Side-chain replacements in a minibinder against a response regulator

The target was a response regulator receiver and ANTAR domain protein from Alphaproteobacteria.

Target sequence, possibly a single domain of the protein: MVGKRRVLVIEDEYLTAMDLTETLEELGFDVCGIARTEDEAVEVAALEHPDLITADVRLLDGDGITAVRRITAASPVPVVYISSSDADLNERAPQAIRVGKPFNAAMISQAIETALRAAPRANR

Starting minibinder, 65 residues: MKYKTVEEIAEALEKVANGELELSSKEVAELGQRLYDNGGAQRLKEKKIRKAVYKALKEELAKQQ

Computed backbone of the complex, before any changes:
């Protein structure tokens, strides 16, 4: 039996991270980790084993696309990208499920539902 | 600066959340920022601390309107 889905938030901007974390919890998710850099994201994912990742595309120290690639190479996990611009995603991950900034709960919920539907469970 | 380490900041924010310490919304928001930027971001997944910080952030944003 699976409880709340556990989400890793990859975001280096404080206000955005707090806003997103509160939004995810209101939607019924459990934020199991918050990471500000590529290295933190990989480390926290290995410790927490999230069911889902939300990742800002651009980070001060690295980028979210690279962070996600490092994490999902070890363990496939559904991903929603948070982006203020489509350019990097269009080039590096054109099929990526994404949410623009500014976001609201409905946008986040829909993107997560899409990501979960597109990513079959490993033990199904 | 009254609170210097991640542990001191987290402890202060816990006390604010428990009603044991009264700080302005500006001070709480600034402490949360310092915690986030200085290796303490994981403490913000703790609901008590996060909710106190988020309340302060929303109050500070409201003042900027």

All structures and outcomes below are computed predictions, and none was measured in an experiment.

Round 1. Y36R was predicted to be highly unfavorable for binding. In the starting design, Y36 on binder helix 2 lay against target D12, Y14, A17, I34 and R36. Its hydroxyl formed a hydrogen bond with the backbone of target E11, and its own backbone formed another with target R36. With arginine in its place, the binder could not be positioned reliably on the target. A flexible, charged side chain was probably a poor substitute for a flat ring in this partly nonpolar site, even with acidic residues nearby. The starting design was kept.

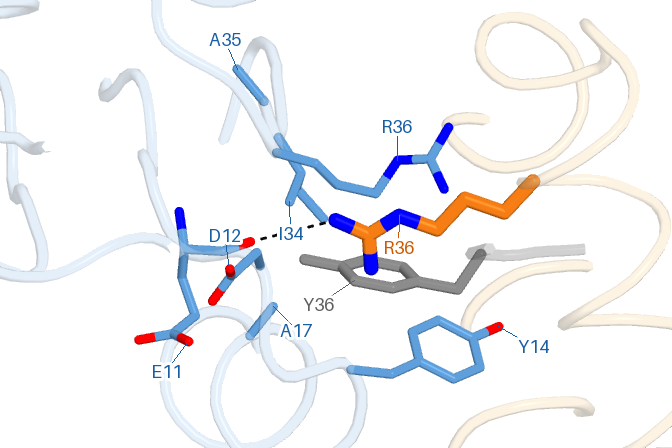
Y36R is shown with the old side chain in gray, the new one in orange and target residues in blue, including E11, D12, Y14, A17, I34 and R36. Here and below, any dashes link polar atoms that lie close in one sampled model; the discussion ignores those that don't recur across predictions.

Round 2. Variant Y36F was predicted to be affinity-enhancing. Removing the hydroxyl cost the hydrogen bond to target E11, and the contact with target I34 also went. The ring still rested against target D12, Y14, A17 and R36 and now met E13, while the backbone hydrogen bond to target R36 persisted. Elsewhere, binder R50 gained packing against target E25. The ring thus seemed to be the useful part of the tyrosine, perhaps because the hydroxyl's bond did not repay the cost of taking it out of water. Y36F was carried forward.

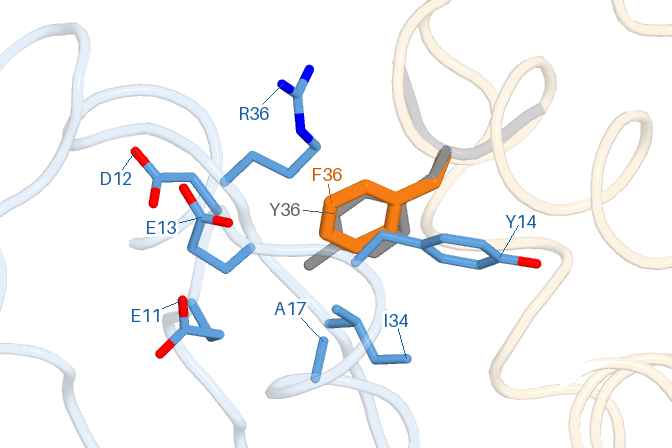
Y36F is shown with target E11, D12, E13, Y14, A17, I34 and R36.

Round 3. With K15R in place, predicted binding was about the same as for the best design so far. Position 15 lay on binder helix 1, where neither lysine nor arginine made lasting contact with the target. An exchange that preserved the positive charge away from the interface presumably had little to act on. It was not kept.

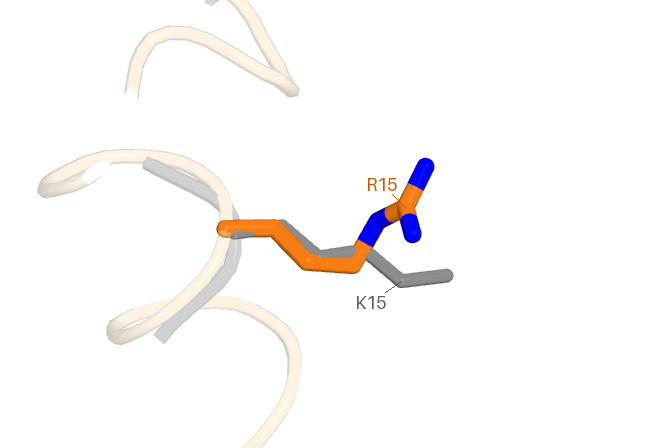
K15R is shown on the binder, with no target residue near enough to be drawn.

Round 4. Under the G32A variant, the modelled interaction with the target was strongly disfavored. G32 on binder helix 2 had only grazed target Y14, and the alanine variant gave no dependable bound arrangement. One possible reading was that the absence of a side chain let the helix approach Y14 closely, leaving no room for even a methyl group. The slight original contact could not establish this. Glycine was retained.

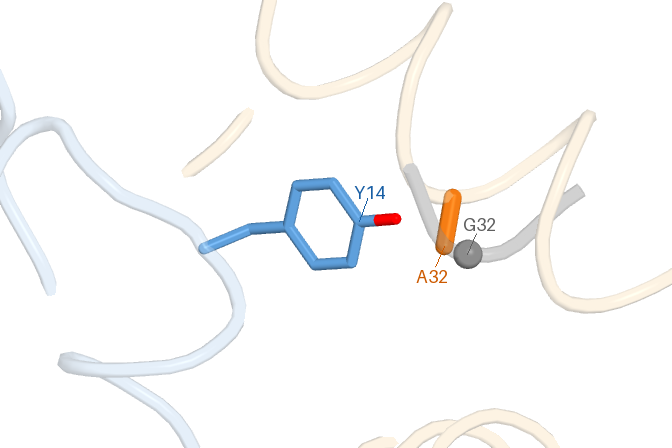
G32A is shown beside target Y14.

Round 5. Introducing V53P into the binder greatly increased its predicted affinity. V53 on binder helix 4 had leaned on target Y14, whereas proline only brushed it. Relative to the best design so far, binder K47 gained a salt bridge to target E22, binder K58 gained one to target D19, and binder R50 gained packing against target M18. The backbone hydrogen bonds from binder A29 and Q33 to target Y14 were lost, as was that from binder F36 to target R36. Proline lacks a backbone amide hydrogen and often bends or breaks a helix. Here it may have adjusted helix 4 so that its lysines better reached the target's acidic side chains. V53P was carried forward, giving Y36F+V53P.

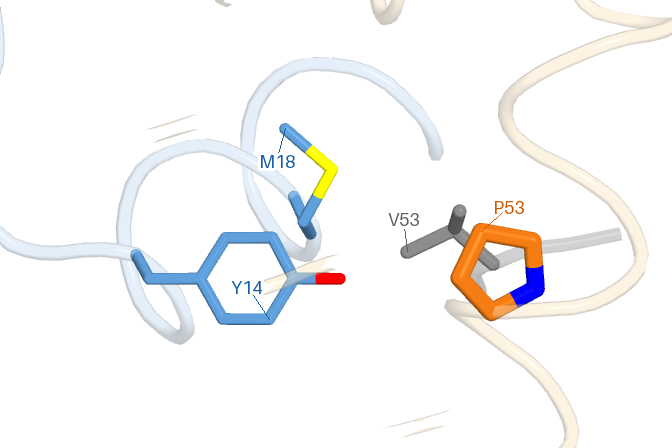
V53P is shown with target Y14 and M18.

Round 6. The binder bearing F36L was predicted to underperform the best design so far by a wide margin. F36 had been nestled among target D12, E13, Y14, A17 and R36, and with leucine no credible complex emerged. Leucine is hydrophobic too, but smaller and branched, without a flat face. Since tyrosine and phenylalanine both supported a modelled interface while arginine and leucine did not, the site appeared to need an aromatic ring. F36 stayed.

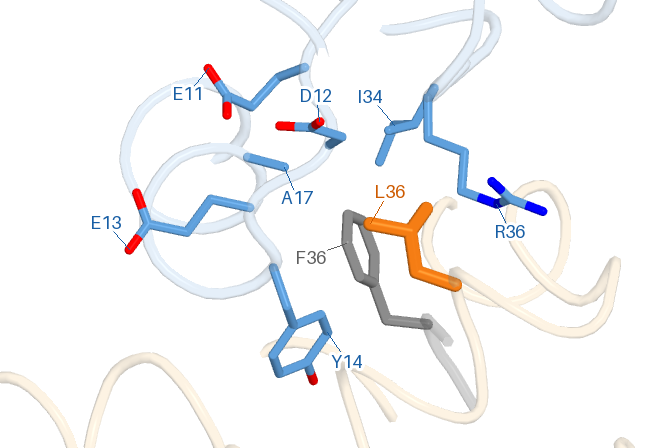
F36L is shown with target residues including D12, E13, Y14, A17 and R36.

Round 7. L44K was computed to be very unfavorable for binding. L44 on binder helix 3 had made a nonpolar contact with target M18, and the lysine variant's placement on the target was uncertain. Methionine offers a greasy surface and nothing to balance a positive charge, so the likely problem was trading a well-matched hydrophobic partner for a group that prefers water. The replacement was dropped.

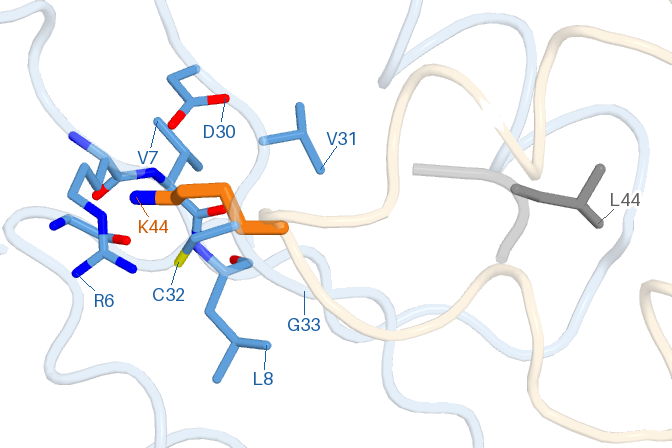
L44K is shown laid onto the earlier design's pose, with target residues including R6, V7, L8, D30, V31, C32 and G33.

Round 8. Variant Q42N came out as affinity-enhancing in the prediction. Q42 on binder helix 3 had hydrogen-bonded both to the backbone of target I34, a strand residue, and to target E40. Asparagine, shorter by a methylene, kept only the bond to I34. The contacts alone did not explain the gain, although a shorter amide may give up less freedom when held against a backbone. Q42N was carried forward, making Y36F+V53P+Q42N the best design so far.

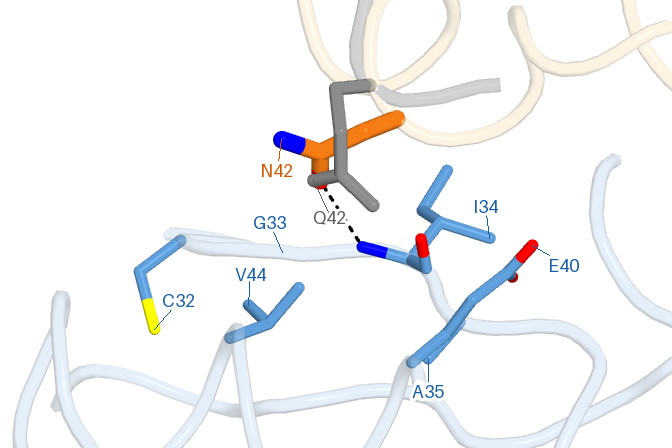
Q42N is shown with target C32, G33, I34, A35, E40 and V44.

Round 9. With Y54M in place, modelled binding was weaker than for the best design so far. Y54 on binder helix 4 had lain across target M18, D19 and E22 and formed a hydrogen bond with D19. Methionine still touched M18 and E22 but no longer engaged D19. The salt bridges from binder K47 to target E22 and from binder K58 to target D19 also disappeared. The rigid ring and its hydroxyl may therefore have held helix 4 in a position that served the neighboring lysines as well. Y54 was retained.

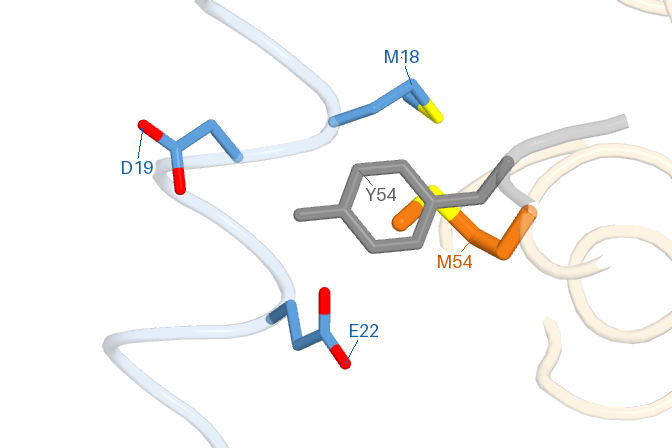
Y54M is shown with target M18, D19 and E22.

Round 10. Under the K45V variant, interaction with the target was predicted to be heavily disfavored. K45 on binder helix 3 had run along target C32 and I34, with a hydrogen bond to the C32 backbone and a salt bridge to target E48. Valine made only nonpolar contacts, with target V31 and I34. Further away, binder D37 lost its salt bridge to target R36, and binder K47 lost its bridge to target E22. The site seemed to use both parts of lysine, the hydrocarbon stem for packing and the charged tip for polar bonds. K45V was discarded.

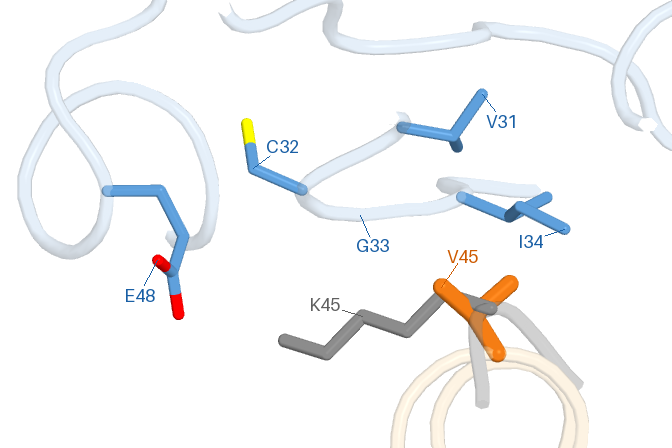
K45V is shown with target V31, C32, G33, I34 and E48.

Round 11. Introducing Q33F into the binder sharply decreased its predicted affinity. Q33 on binder helix 2 had rested against target Y14, but the phenylalanine variant settled into no trustworthy binding position. Aromatic rings can pack well together when space and angle allow. Here the large, rigid ring may instead have crowded Y14 or its neighbors. Q33 was kept.

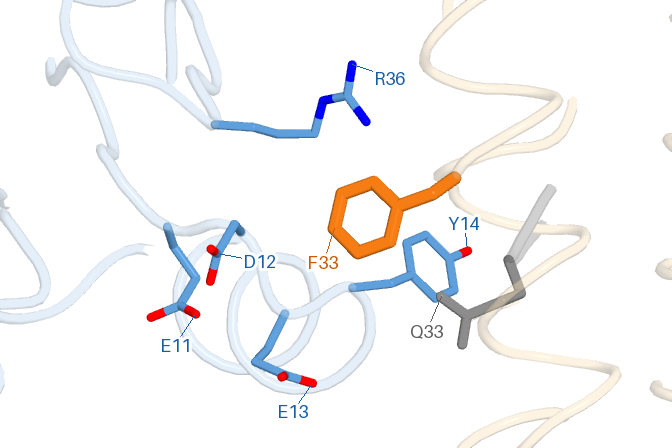
Q33F is shown with target E11, D12, E13, Y14 and R36.

Round 12. The binder bearing L57K was predicted to perform much like the best design so far. L57 on binder helix 4 had contacted target Y14 and L15, whereas lysine only skimmed L15. Meanwhile binder F36 picked up a contact with target M18. That gain may have offset the loss, or the position may have been exposed enough for the lysine's charge to remain in water. The replacement was not adopted.

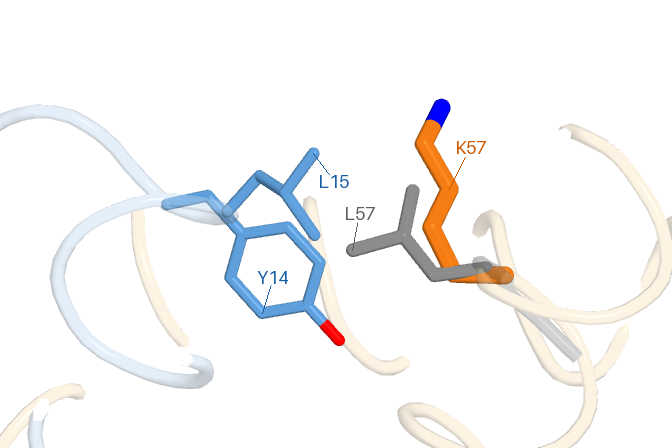
L57K is shown with target Y14 and L15.

Round 13. K47L was modelled as strongly unfavorable for binding. K47 on binder helix 4 had formed the salt bridge to target E22 that appeared in round 5. Leucine could not supply that pairing, and the variant yielded no reliable complex. The result fitted the idea that positive charge facing this acidic target helix mattered, although an effect on the binder's own fold could not be excluded. K47 stayed.

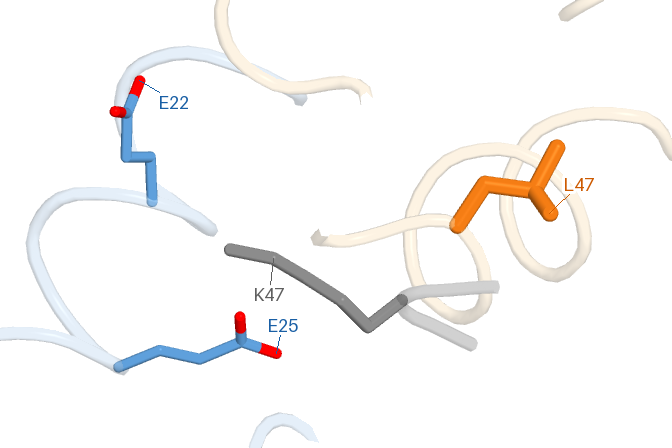
K47L is shown with target E22 and E25.

Round 14. Under the L61P variant, the computed interaction was disfavored. L61, near the end of binder helix 4, had sat against target L15, and proline kept no persistent contact with the target. New packing appeared between binder R50 and target E22, and between binder P53 and L57 and target M18, but evidently did not compensate. Losing the L15 contact, perhaps along with fraying of the helix end, was the plausible cost. L61 was retained.

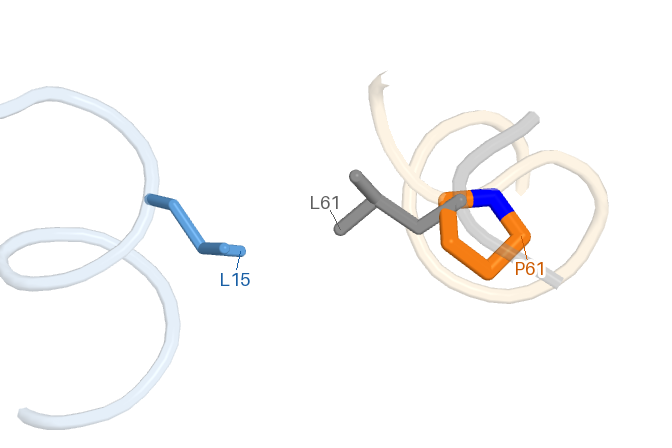
L61P is shown beside target L15.

Round 15. With K45L in place, predicted binding was far weaker than for the best design so far. Leucine touched only target I34, giving up the packing and backbone hydrogen bond at target C32 and the salt bridge to target E48. Binder A41 also lost contact with target R36. Like valine in round 10, leucine offered nonpolar surface without lysine's reach or charged tip, which suggested that those features were what the site required. K45 was kept.

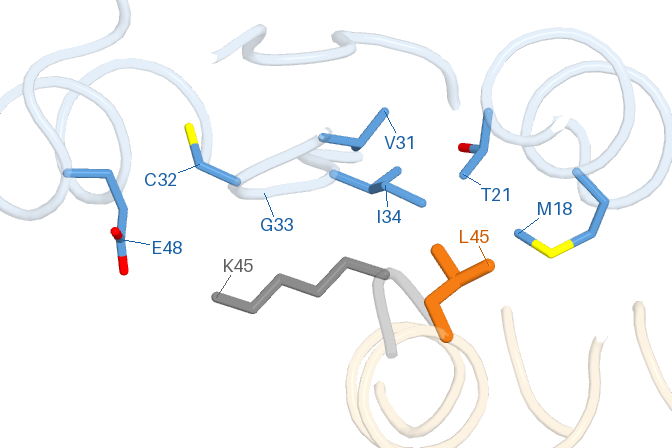
K45L is shown with target residues including V31, C32, G33, I34 and E48.

Round 16. Under the Q33I variant, the predicted interaction was essentially unaffected. Isoleucine lay against target Y14 as glutamine had, so the amide at binder position 33 seemed dispensable. Taken with round 11, this suggested room for a medium-sized side chain, polar or not, but not for a phenyl ring. Q33I was not carried forward.

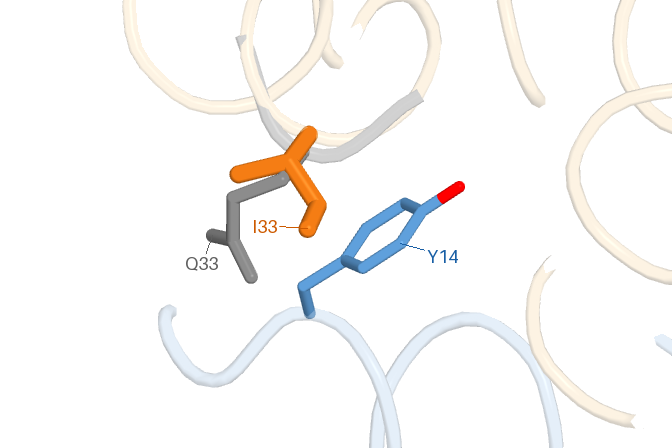
Q33I is shown beside target Y14.

The best design overall was Y36F+V53P+Q42N. It was predicted to bind far better than the starting design, and its interface was modelled with confidence.

Final sequence: MKYKTVEEIAEALEKVANGELELSSKEVAELGQRLFDNGGANRLKEKKIRKAPYKALKEELAKQQ

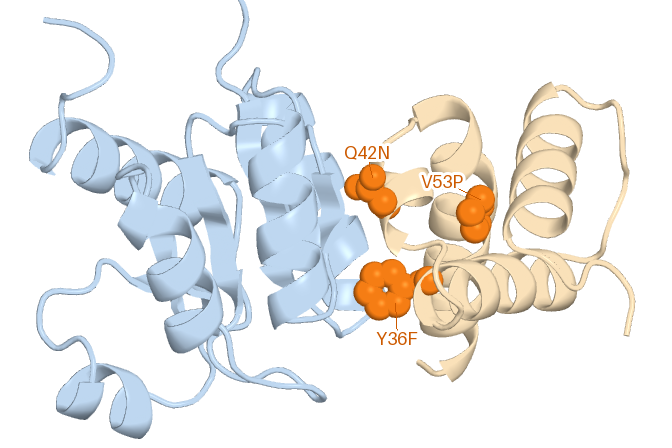
The whole final complex is shown with the target in pale blue, the binder in pale orange and the side chains that differ from the start as orange spheres.

Against this target, the predictions favored an aromatic ring at binder position 36, phenylalanine over tyrosine, set among target D12, E13, Y14, A17 and R36. Beside target Y14, they favored glycine at binder position 32 and a medium-sized side chain at 33. Along target C32 to I34, the preferred partners were backbone-binding side chains: a short amide at binder position 42 and a lysine at 45 that also reached target E48. Binder L44 and L61 supplied nonpolar contacts to target M18 and L15, respectively.

For the acidic target helix bearing D19, E22 and E25, the predictions favored binder Y54 surrounded by positive charges, with proline at binder position 53 apparently helping to align them. Of those charges only K47 was tested; the roles of binder R50 and K58, like that of binder D37 opposite target R36, rested on modelled contacts alone. Binder positions 15 and 57 tolerated the replacements tried. On the binder, the predictions argued against a nonaromatic residue at 36, alanine at 32, phenylalanine at 33, lysine at 44, hydrophobic substitutes for K45 or K47, methionine at 54 and proline at 61.